Side-chain requirements of a nanobody against a mannose-6-phosphate isomerase domain

The site considered here mixes aromatic and aliphatic side chains with acidic and other polar groups, spread over strands and loops. A binder must cover the nonpolar patches while finding partners for the polar groups it shields from water. The target is a metagenomic mannose-6-phosphate isomerase type II C-terminal domain-containing protein, and the binder is a 119-residue nanobody. Every structure and outcome reflects a computational prediction, not a laboratory measurement.

Target sequence: MKIVNKPWGYEKWLHEGKYVLKEIFIKKGFKTSLQYHKKKTETNYIIRGKAKLQWSIVGYEIKKKGDYFHVNPNEAHRVEALTDLLMIEASTPEVDDIVRLEDDYDRGNGRIDSEHEEDNK

Starting nanobody sequence: QVQLQESGGGLVQAGGSLRLSCAASGSTSSIYQLGWYRQAPGKLRELVAAIYDNGTIRYADSVKGRFTISRDNAKNTVYLQMNSLKAEDTAVYYCNAILVIDGKLYAYWGQGTQVTVSS

In silico complex, binder last:
């Protein structure tokens, strides 16, 4: 069993073969990078906690215990832990196919900044 | 820089259909994602449907099976066919383009088009 520590928490690699199974823990208030995969597909199942799931720089979905989400190749996505978040990820076995995007954006036109301005409701 | 122009909104009865169009102009070669967002009064803007540069499509769960996004690359136009409309689909619909340049995201928005579904 391989454990990978991240700034936001950890991944436990429960299986790596024809498919990959991971346990992913994200500390409250942390988020993954905005990223996509060229070939990898994945499904994440929420074991406990609440997640803020982004498919774009604006808007989000709330995912909680018992919920899931599926990520196709090329779909940029980011997970933010609203509470301590534990999930299981099942995926295809592609490695080294991740593209991480910088989060510079503008809510109008042009460059994009963070979504934090829209969270004050 | 990308300019976006929506059209096709209006008033429609529940169960009816509308087709939205969004024409993109300007520097369109770097477009990573084209999509539709909507915002109802008192709510946050939410993704409705998106099409990625590799042809992958994502729909919000609330519209799956009723809405279809498509793109005409020759016209640089994205469409949203909305069938079986419900009152909860009432919102301003915004066209959005996301560009990726040197690993950075740039977003462009249209002005929005109102869709009102009456019962």
């Amino acid at each position: 069993m391989k454990i990978v520590n991240k700034p936001w928490g950890y991944e436990k690699w429960l299986h790596e073969g024809k498919y990959v199974l991971k346990e992913i823990f994200i500390k409250k208030g942390f988020k993954t990078s905005l990223q996509y995969h060229k070939k990898k597909t994945e499904t994440n199942y929420i074991i406990r906690g609440k997640a803020k799931l982004q498919w774009s720089i604006v808007g989000y979905e709330i995912k909680k215990k018992g919920d899931y989400f599926h990520v196709n190749p090329n779909e940029a996505h980011r997970v933010e832990a609203l509470t301590d978040l534990l999930m299981i990820e099942a995926s295809t076995p592609e490695v080294d196919d991740i593209v991480r995007l910088e989060d510079d954006y503008d809510r109008g036109n042009g460059r994009i900044d963070s979504e934090h301005e829209e969270d004050n409701k | 820089q990308v300019q976006l122009q929506e059209s096709g909104g209006g008033l429609v009865q529940a169960g009816g259909s509308l087709r939205l169009s969004c024409a993109a102009s300007g520097s369109t070669s770097s477009i990573y994602q084209l999509g539709w967002y909507r915002q109802a009064p008192g709510k946050l803007r939410e993704l409705v449907a998106a099409i990625y540069d590799n042809g992958t499509i994502r729909y919000a769960d609330s519209v799956k099976g009723r809405f279809t996004i498509s793109r005409d690359n020759a016209k640089n136009t994205v469409y949203l066919q909305m069938n079986s409309l419900k009152a909860e689909d009432t919102a301003v619909y915004y066209c959005n383009a996301i560009l990726v340049i040197d690993g950075k995201l740039y977003a462009y928005w249209g002005q929005g088009t109102q869709v009102t579904v009456s019962s």

Numbering is sequential along each chain, without an antibody scheme. Initially, the binder's CDR1 and CDR2 meet the target around Asn74, Glu75 and Ala76, while CDR3 lies against target residues including Ile57, Leu101 and Glu102. All substitutions are in the binder. Each variant is compared with the template, the best design up to that point.

R58P/K104L changes CDR2 Arg58, which packs on target Trp55, hydrogen-bonds to the His70 backbone and forms a salt bridge with Glu75, and CDR3 Lys104, which rests on target Glu102. Predicted binding deteriorates versus the template, and no reliable pose emerges. Proline cannot reproduce arginine's polar interactions, a plausible cause, although both substitutions remove a positive charge.

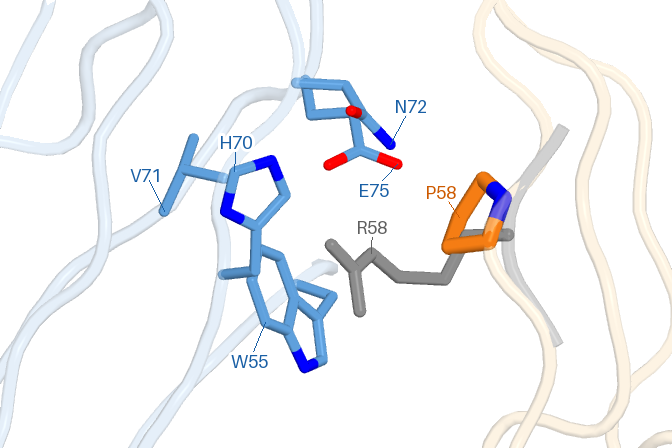
R58P overlaid on the template pose near target Trp55, His70 and Glu75, with the old side chain gray, the new one orange and target residues blue. In every panel, a dashed line is a polar contact in that particular model; a bond that most other predictions lack is treated as absent in the text.

K104R/A107M alters CDR3 at Lys104, against target Glu102, and Ala107, which touches target Ile57 and Ile112 and shares backbone hydrogen bonding with Gly110. The pair is expected to leave affinity intact. Arg104 finds no stable partner, and Met107 packs on target Ile57 and Val58, so gains and losses may cancel.

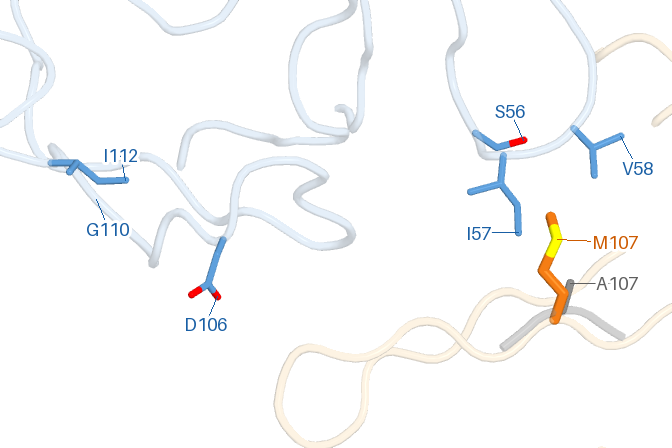
A107M with target Ile57, Val58, Gly110 and Ile112.

D53Y/Y106G replaces CDR2 Asp53, hydrogen-bonded to target Asn74, and CDR3 Tyr106, packed on target Gly110. Modelled recognition of the target is poorer, and the binder cannot be placed with confidence. Either a bulky ring at a short polar contact or a more flexible CDR3 could be responsible.

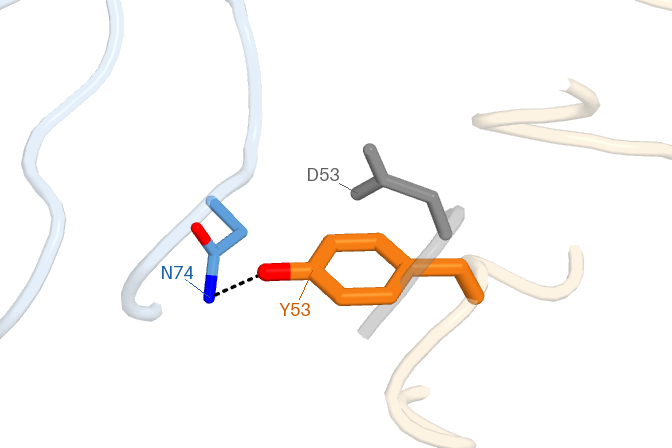
D53Y beside target Asn74.

G103K/L105M changes CDR3 Gly103, whose backbone hydrogen-bonds to that of target Glu102, and Leu105, which packs on target Leu34, Leu101 and Ile112. The variant is predicted to bind better and becomes the template. Lys103 keeps the backbone bond, Met105 lies on target Ile57 and Leu101, and binder Tyr37 and Ile98 gain packing on target Val58 and Ser56, respectively. Flexible methionine may fit this nonpolar surface better, and lysine may suit the acidic surroundings, but their contributions cannot be separated.

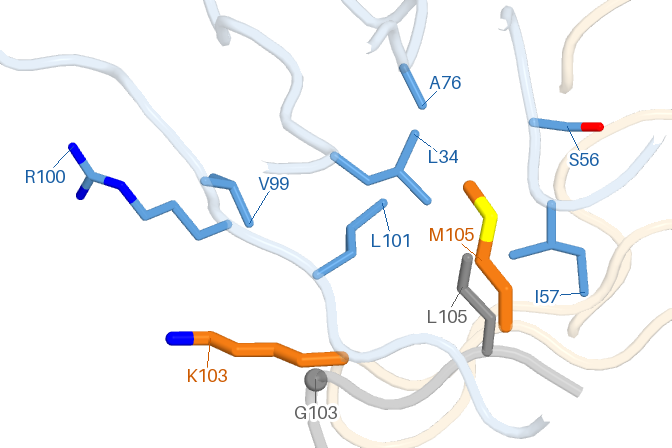
G103K/L105M with target Leu34, Ser56, Ile57 and Leu101.

R58T/A107L substitutes Arg58, still engaged with target Trp55, His70 and Glu75, and Ala107, now resting on target Ile57. The combination is likely to be strongly detrimental to binding, and it yields no dependable pose. Threonine is short and uncharged, so loss of the arginine interactions is a reasonable explanation, though Leu107 may contribute.

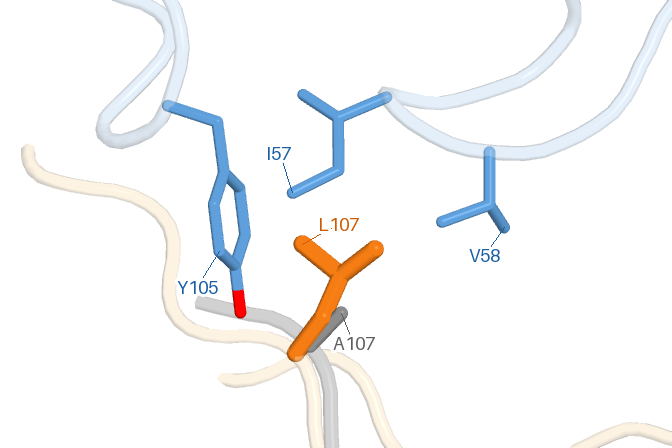
A107L overlaid on the template pose near target Ile57 and Val58.

L34M changes the binder's own Leu34, a CDR1 residue without a stable target contact. Predicted binding holds steady, and the template is retained. Methionine also stays clear of the target, consistent with a conservative exchange outside the interface.

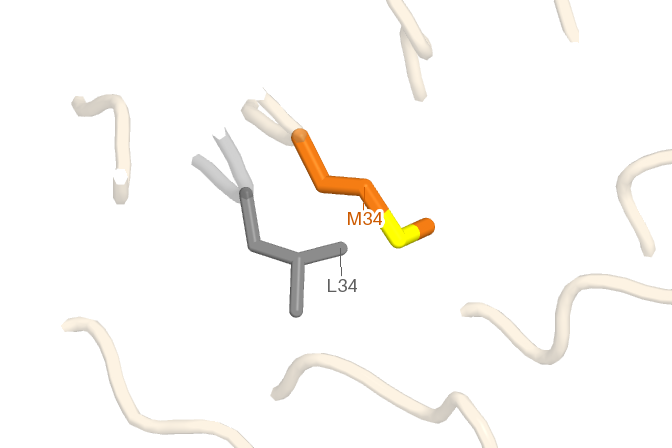
Binder L34M, with no target residue near enough to draw.

Y52S/I98Y replaces CDR2 Tyr52, which packs on target Glu75, and CDR3 Ile98, which packs on target Ser56. These substitutions are expected to lower affinity sharply, and no convincing complex forms. Serine may leave a gap over Glu75, while tyrosine may crowd the space that isoleucine fills.

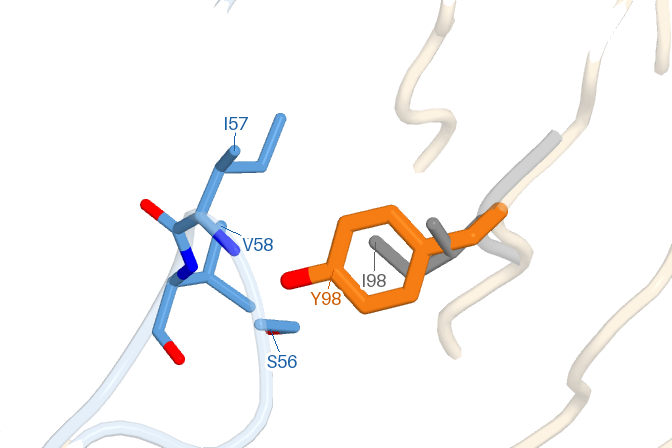
I98Y overlaid on the template pose near target Ser56, Ile57 and Val58.

Y32F/Y52R changes CDR1 Tyr32, which packs on target Ala76 and hydrogen-bonds to the backbone of Asn74 and Ala76, along with Tyr52 against target Glu75. Computed recognition is much poorer, and the pose is uncertain. Phenylalanine lacks the hydroxyl presumably needed for those bonds, and arginine, despite a charge complementary to Glu75, may not replace the ring's packing. Either could account for the loss.

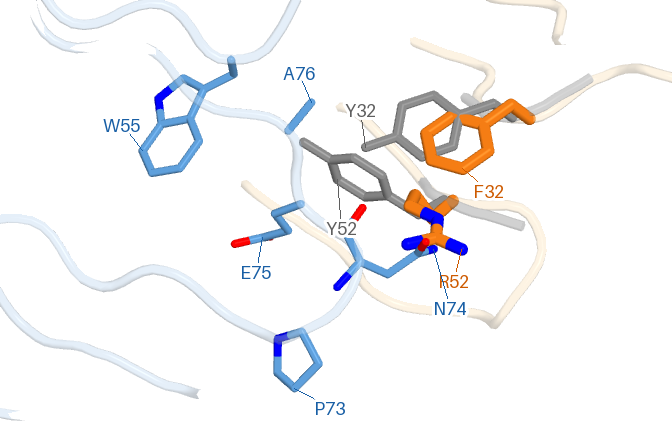
Y32F/Y52R overlaid on the template pose near target Asn74, Glu75 and Ala76.

R58Y/Y106K exchanges Arg58, the partner of target Trp55, His70 and Glu75, and Tyr106, which now only grazes target Ile57. The variant is predicted to bind far worse, has no reliable placement and is dropped. Tyrosine could in principle pack on tryptophan but cannot form a salt bridge, which may matter more than the peripheral change at 106.

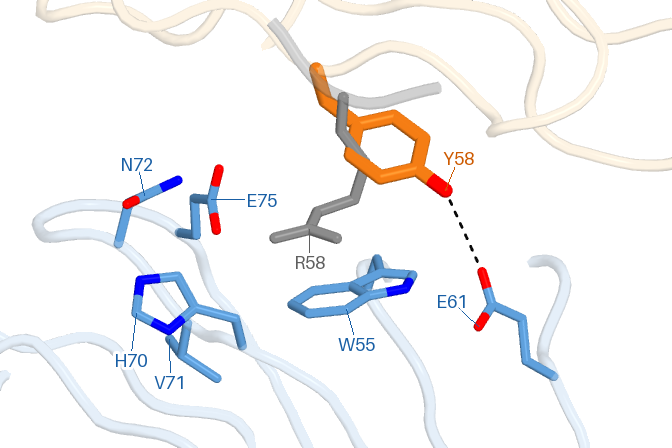
R58Y with target Trp55, Glu61, His70 and Glu75.

R58N changes only Arg58, with its contacts to target Trp55, His70 and Glu75. It is likely to be highly detrimental relative to the template, again leaving the pose unresolved. Replacing this arginine is therefore sufficient for a large predicted loss. Asparagine can donate hydrogen bonds, so polarity alone seems inadequate without arginine's reach and charge.

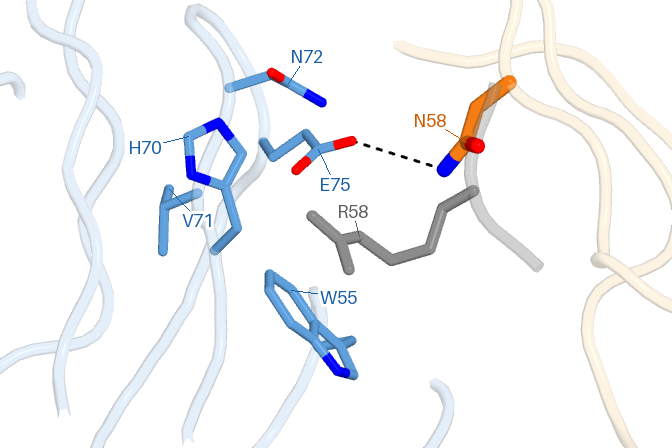
R58N with target Trp55, His70 and Glu75.

D53N converts Asp53, hydrogen-bonded to target Asn74, into its amide. Predicted binding improves, and this variant becomes the template. Asn53 retains the hydrogen bond, although binder Thr56 loses its packing on target Glu75. The gain may come from removing a negative charge near Glu75 while preserving a small polar shape, which the earlier tyrosine did not do.

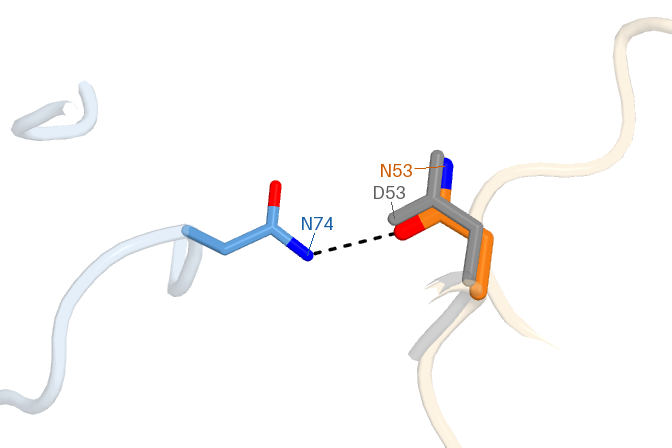
D53N beside target Asn74.

I57T/V100L changes CDR2 Ile57, which has no persistent target contact, and CDR3 Val100, which by now only brushes target Leu101. The pair is expected to raise affinity and is carried forward in the template. Leu100 packs on Leu101, Thr57 lightly touches target Glu75, and binder Asn54 loses its hydrogen bond to target Asn74. Leucine's extra reach plausibly closes a nonpolar gap, though neither substitution is tested alone.

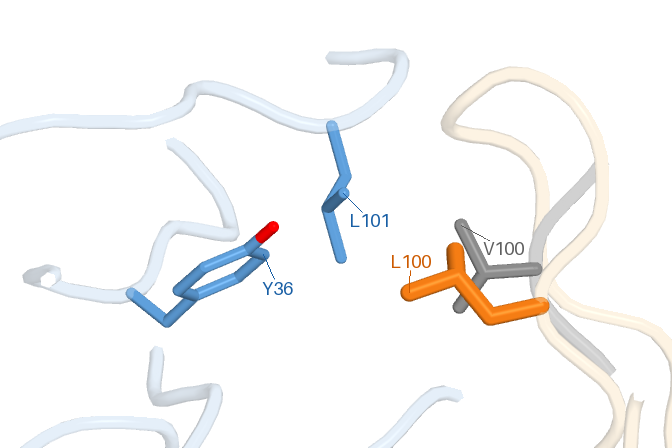
V100L with target Tyr36 and Leu101.

Y52D replaces the Tyr52 ring that rests on target Glu75. Modelled recognition is poorer. The pose shifts, Asp52 makes only glancing contact with target Asn74 and Glu75, and binder Lys103 and Met105 lose packing on target Leu101 and Ser56, respectively. Charge repulsion may contribute, but loss of the ring is what this variant shares with those carrying serine or arginine here.

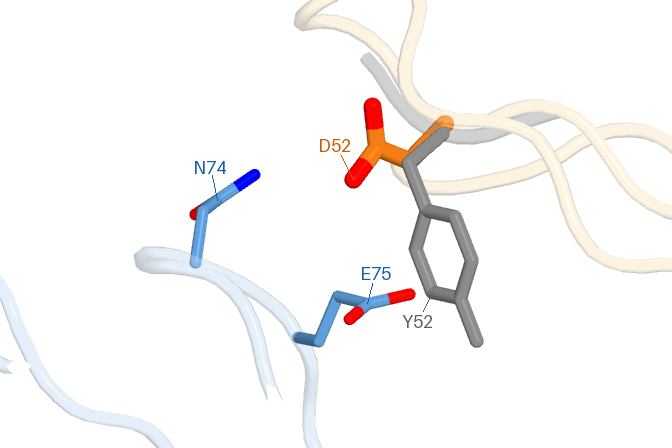
Y52D near target Asn74 and Glu75, with the template overlaid on the variant's pose.

T56G removes the side chain of CDR2 Thr56, which is in marginal contact with target Glu75. The variant shows no predicted gain or loss and is not adopted. Glycine makes no stable contact, suggesting that the threonine contributes little.

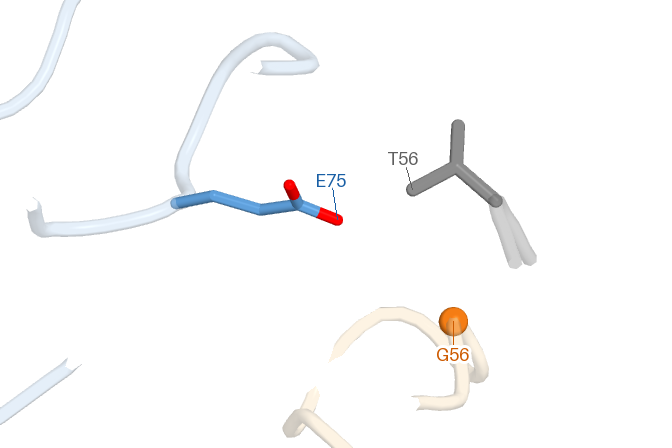
T56G beside target Glu75.

L34M is tried again on the current template, where binder Leu34 still lacks a steady target contact. It is likely neutral for binding. Met34 has no lasting partner either, which probably explains the unchanged result.

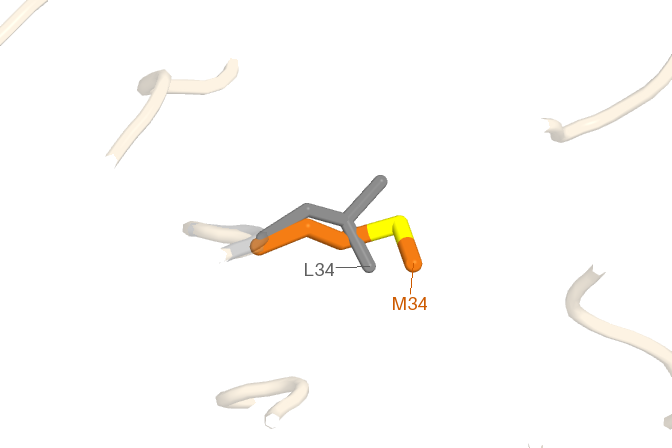
Binder L34M, with the template overlaid on the variant's pose and no target residue in range.

Q33R/A107P alters CDR1 Gln33, which grazes target Trp55 and Ser56, and Ala107, packed on target Ile57. Predicted binding holds steady, so the template stands. Arg33 hydrogen-bonds to target Ser56, Pro107 packs on Ile57 and Val58, and binder Asn54 regains its bond to target Asn74. Binder Ile98 loses contact with target Val58, which may offset these additions.

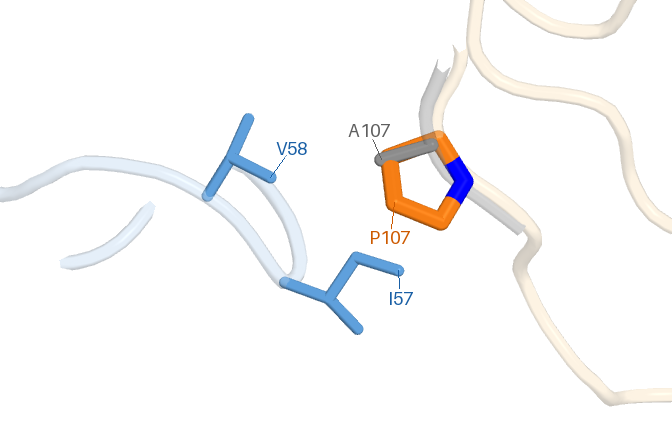
A107P with target Ile57 and Val58.

T57Y/L100M changes Thr57, lightly touching target Glu75, and Leu100, packed on target Leu101. The pair is expected to lower affinity. Tyr57 still only skims Glu75, while Met100 reaches target Tyr36 as well as Leu101. However, binder Ile98 loses packing on target Ser56 and Val58, and Lys103 on Leu101. The larger residues may disturb the seating of CDR3, though which is responsible is unresolved.

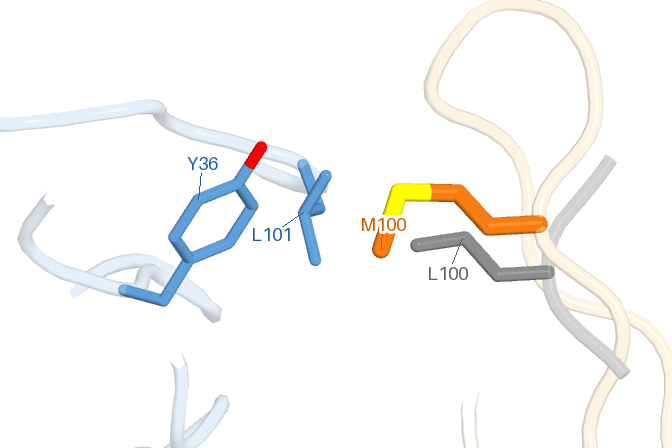
L100M with target Tyr36 and Leu101.

Q33R/T56G replaces Gln33, at the edge of target Trp55 and Ser56, and Thr56, at the edge of target Glu75. Computed recognition is intact, with no improvement over the template. Arg33 merely brushes target Trp55, Ser56 and Val58, without its earlier hydrogen bond, and Gly56 has no steady contact. Both positions appear peripheral.

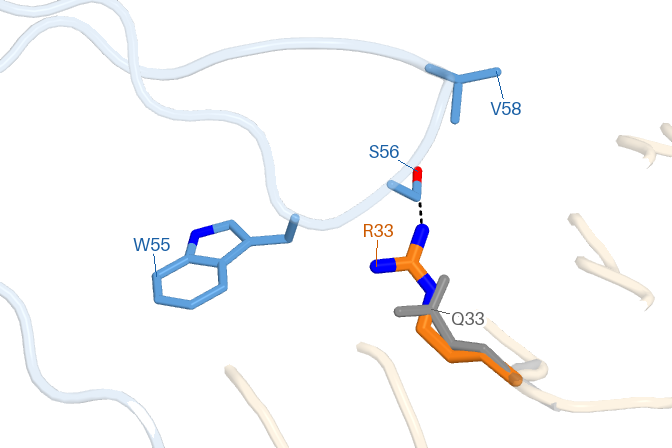
Q33R near target Trp55, Ser56 and Val58, with the template overlaid on the variant's pose.

The best design overall carries D53N/I57T/V100L/G103K/L105M. It is predicted to bind far better than the starting nanobody, with moderate confidence in the modelled interface.

Final nanobody sequence: QVQLQESGGGLVQAGGSLRLSCAASGSTSSIYQLGWYRQAPGKLRELVAAIYNNGTTRYADSVKGRFTISRDNAKNTVYLQMNSLKAEDTAVYYCNAILLIDKKMYAYWGQGTQVTVSS

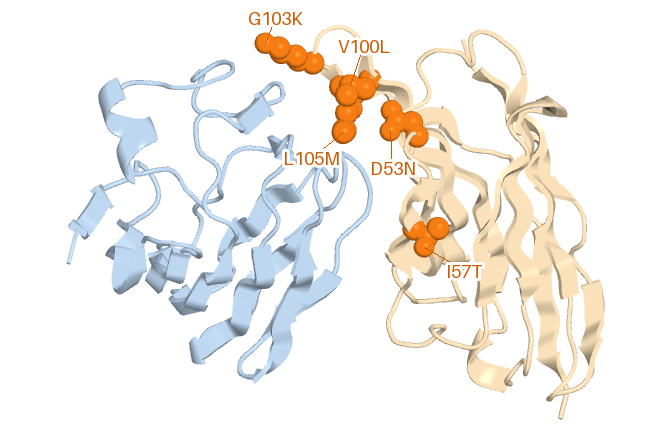
The final complex, with the target pale blue, the binder pale orange and the side chains that differ from the start as orange spheres.

On the polar side of this site, the predictions favor a binder with arginine at 58, spanning target Trp55, the His70 backbone and Glu75; tyrosine at 52, covering Glu75; and a small neutral amide at 53, bonded to Asn74. Tyrosine at 32, bonded to the target backbone at Asn74 and Ala76, also appears worth keeping, although it is never changed alone.

On the nonpolar side, they favor medium-sized hydrophobic side chains in CDR3: Ile98 on target Ser56 and Val58, Leu100 on Leu101, and Met105 on Ser56, Ile57 and Leu101. Binder Lys103 pairs its backbone with target Glu102, and framework Tyr37 and Trp109 cover target Val58. The evidence for these CDR3 preferences, and for Thr57, comes from paired substitutions. Binder positions 33, 34, 56 and 107 tolerate some changes without predicted benefit. The predictions argue against replacing Arg58 or the Tyr52 ring, placing acidic side chains near target Glu75, and, less certainly, adding bulk that unsettles existing CDR3 packing.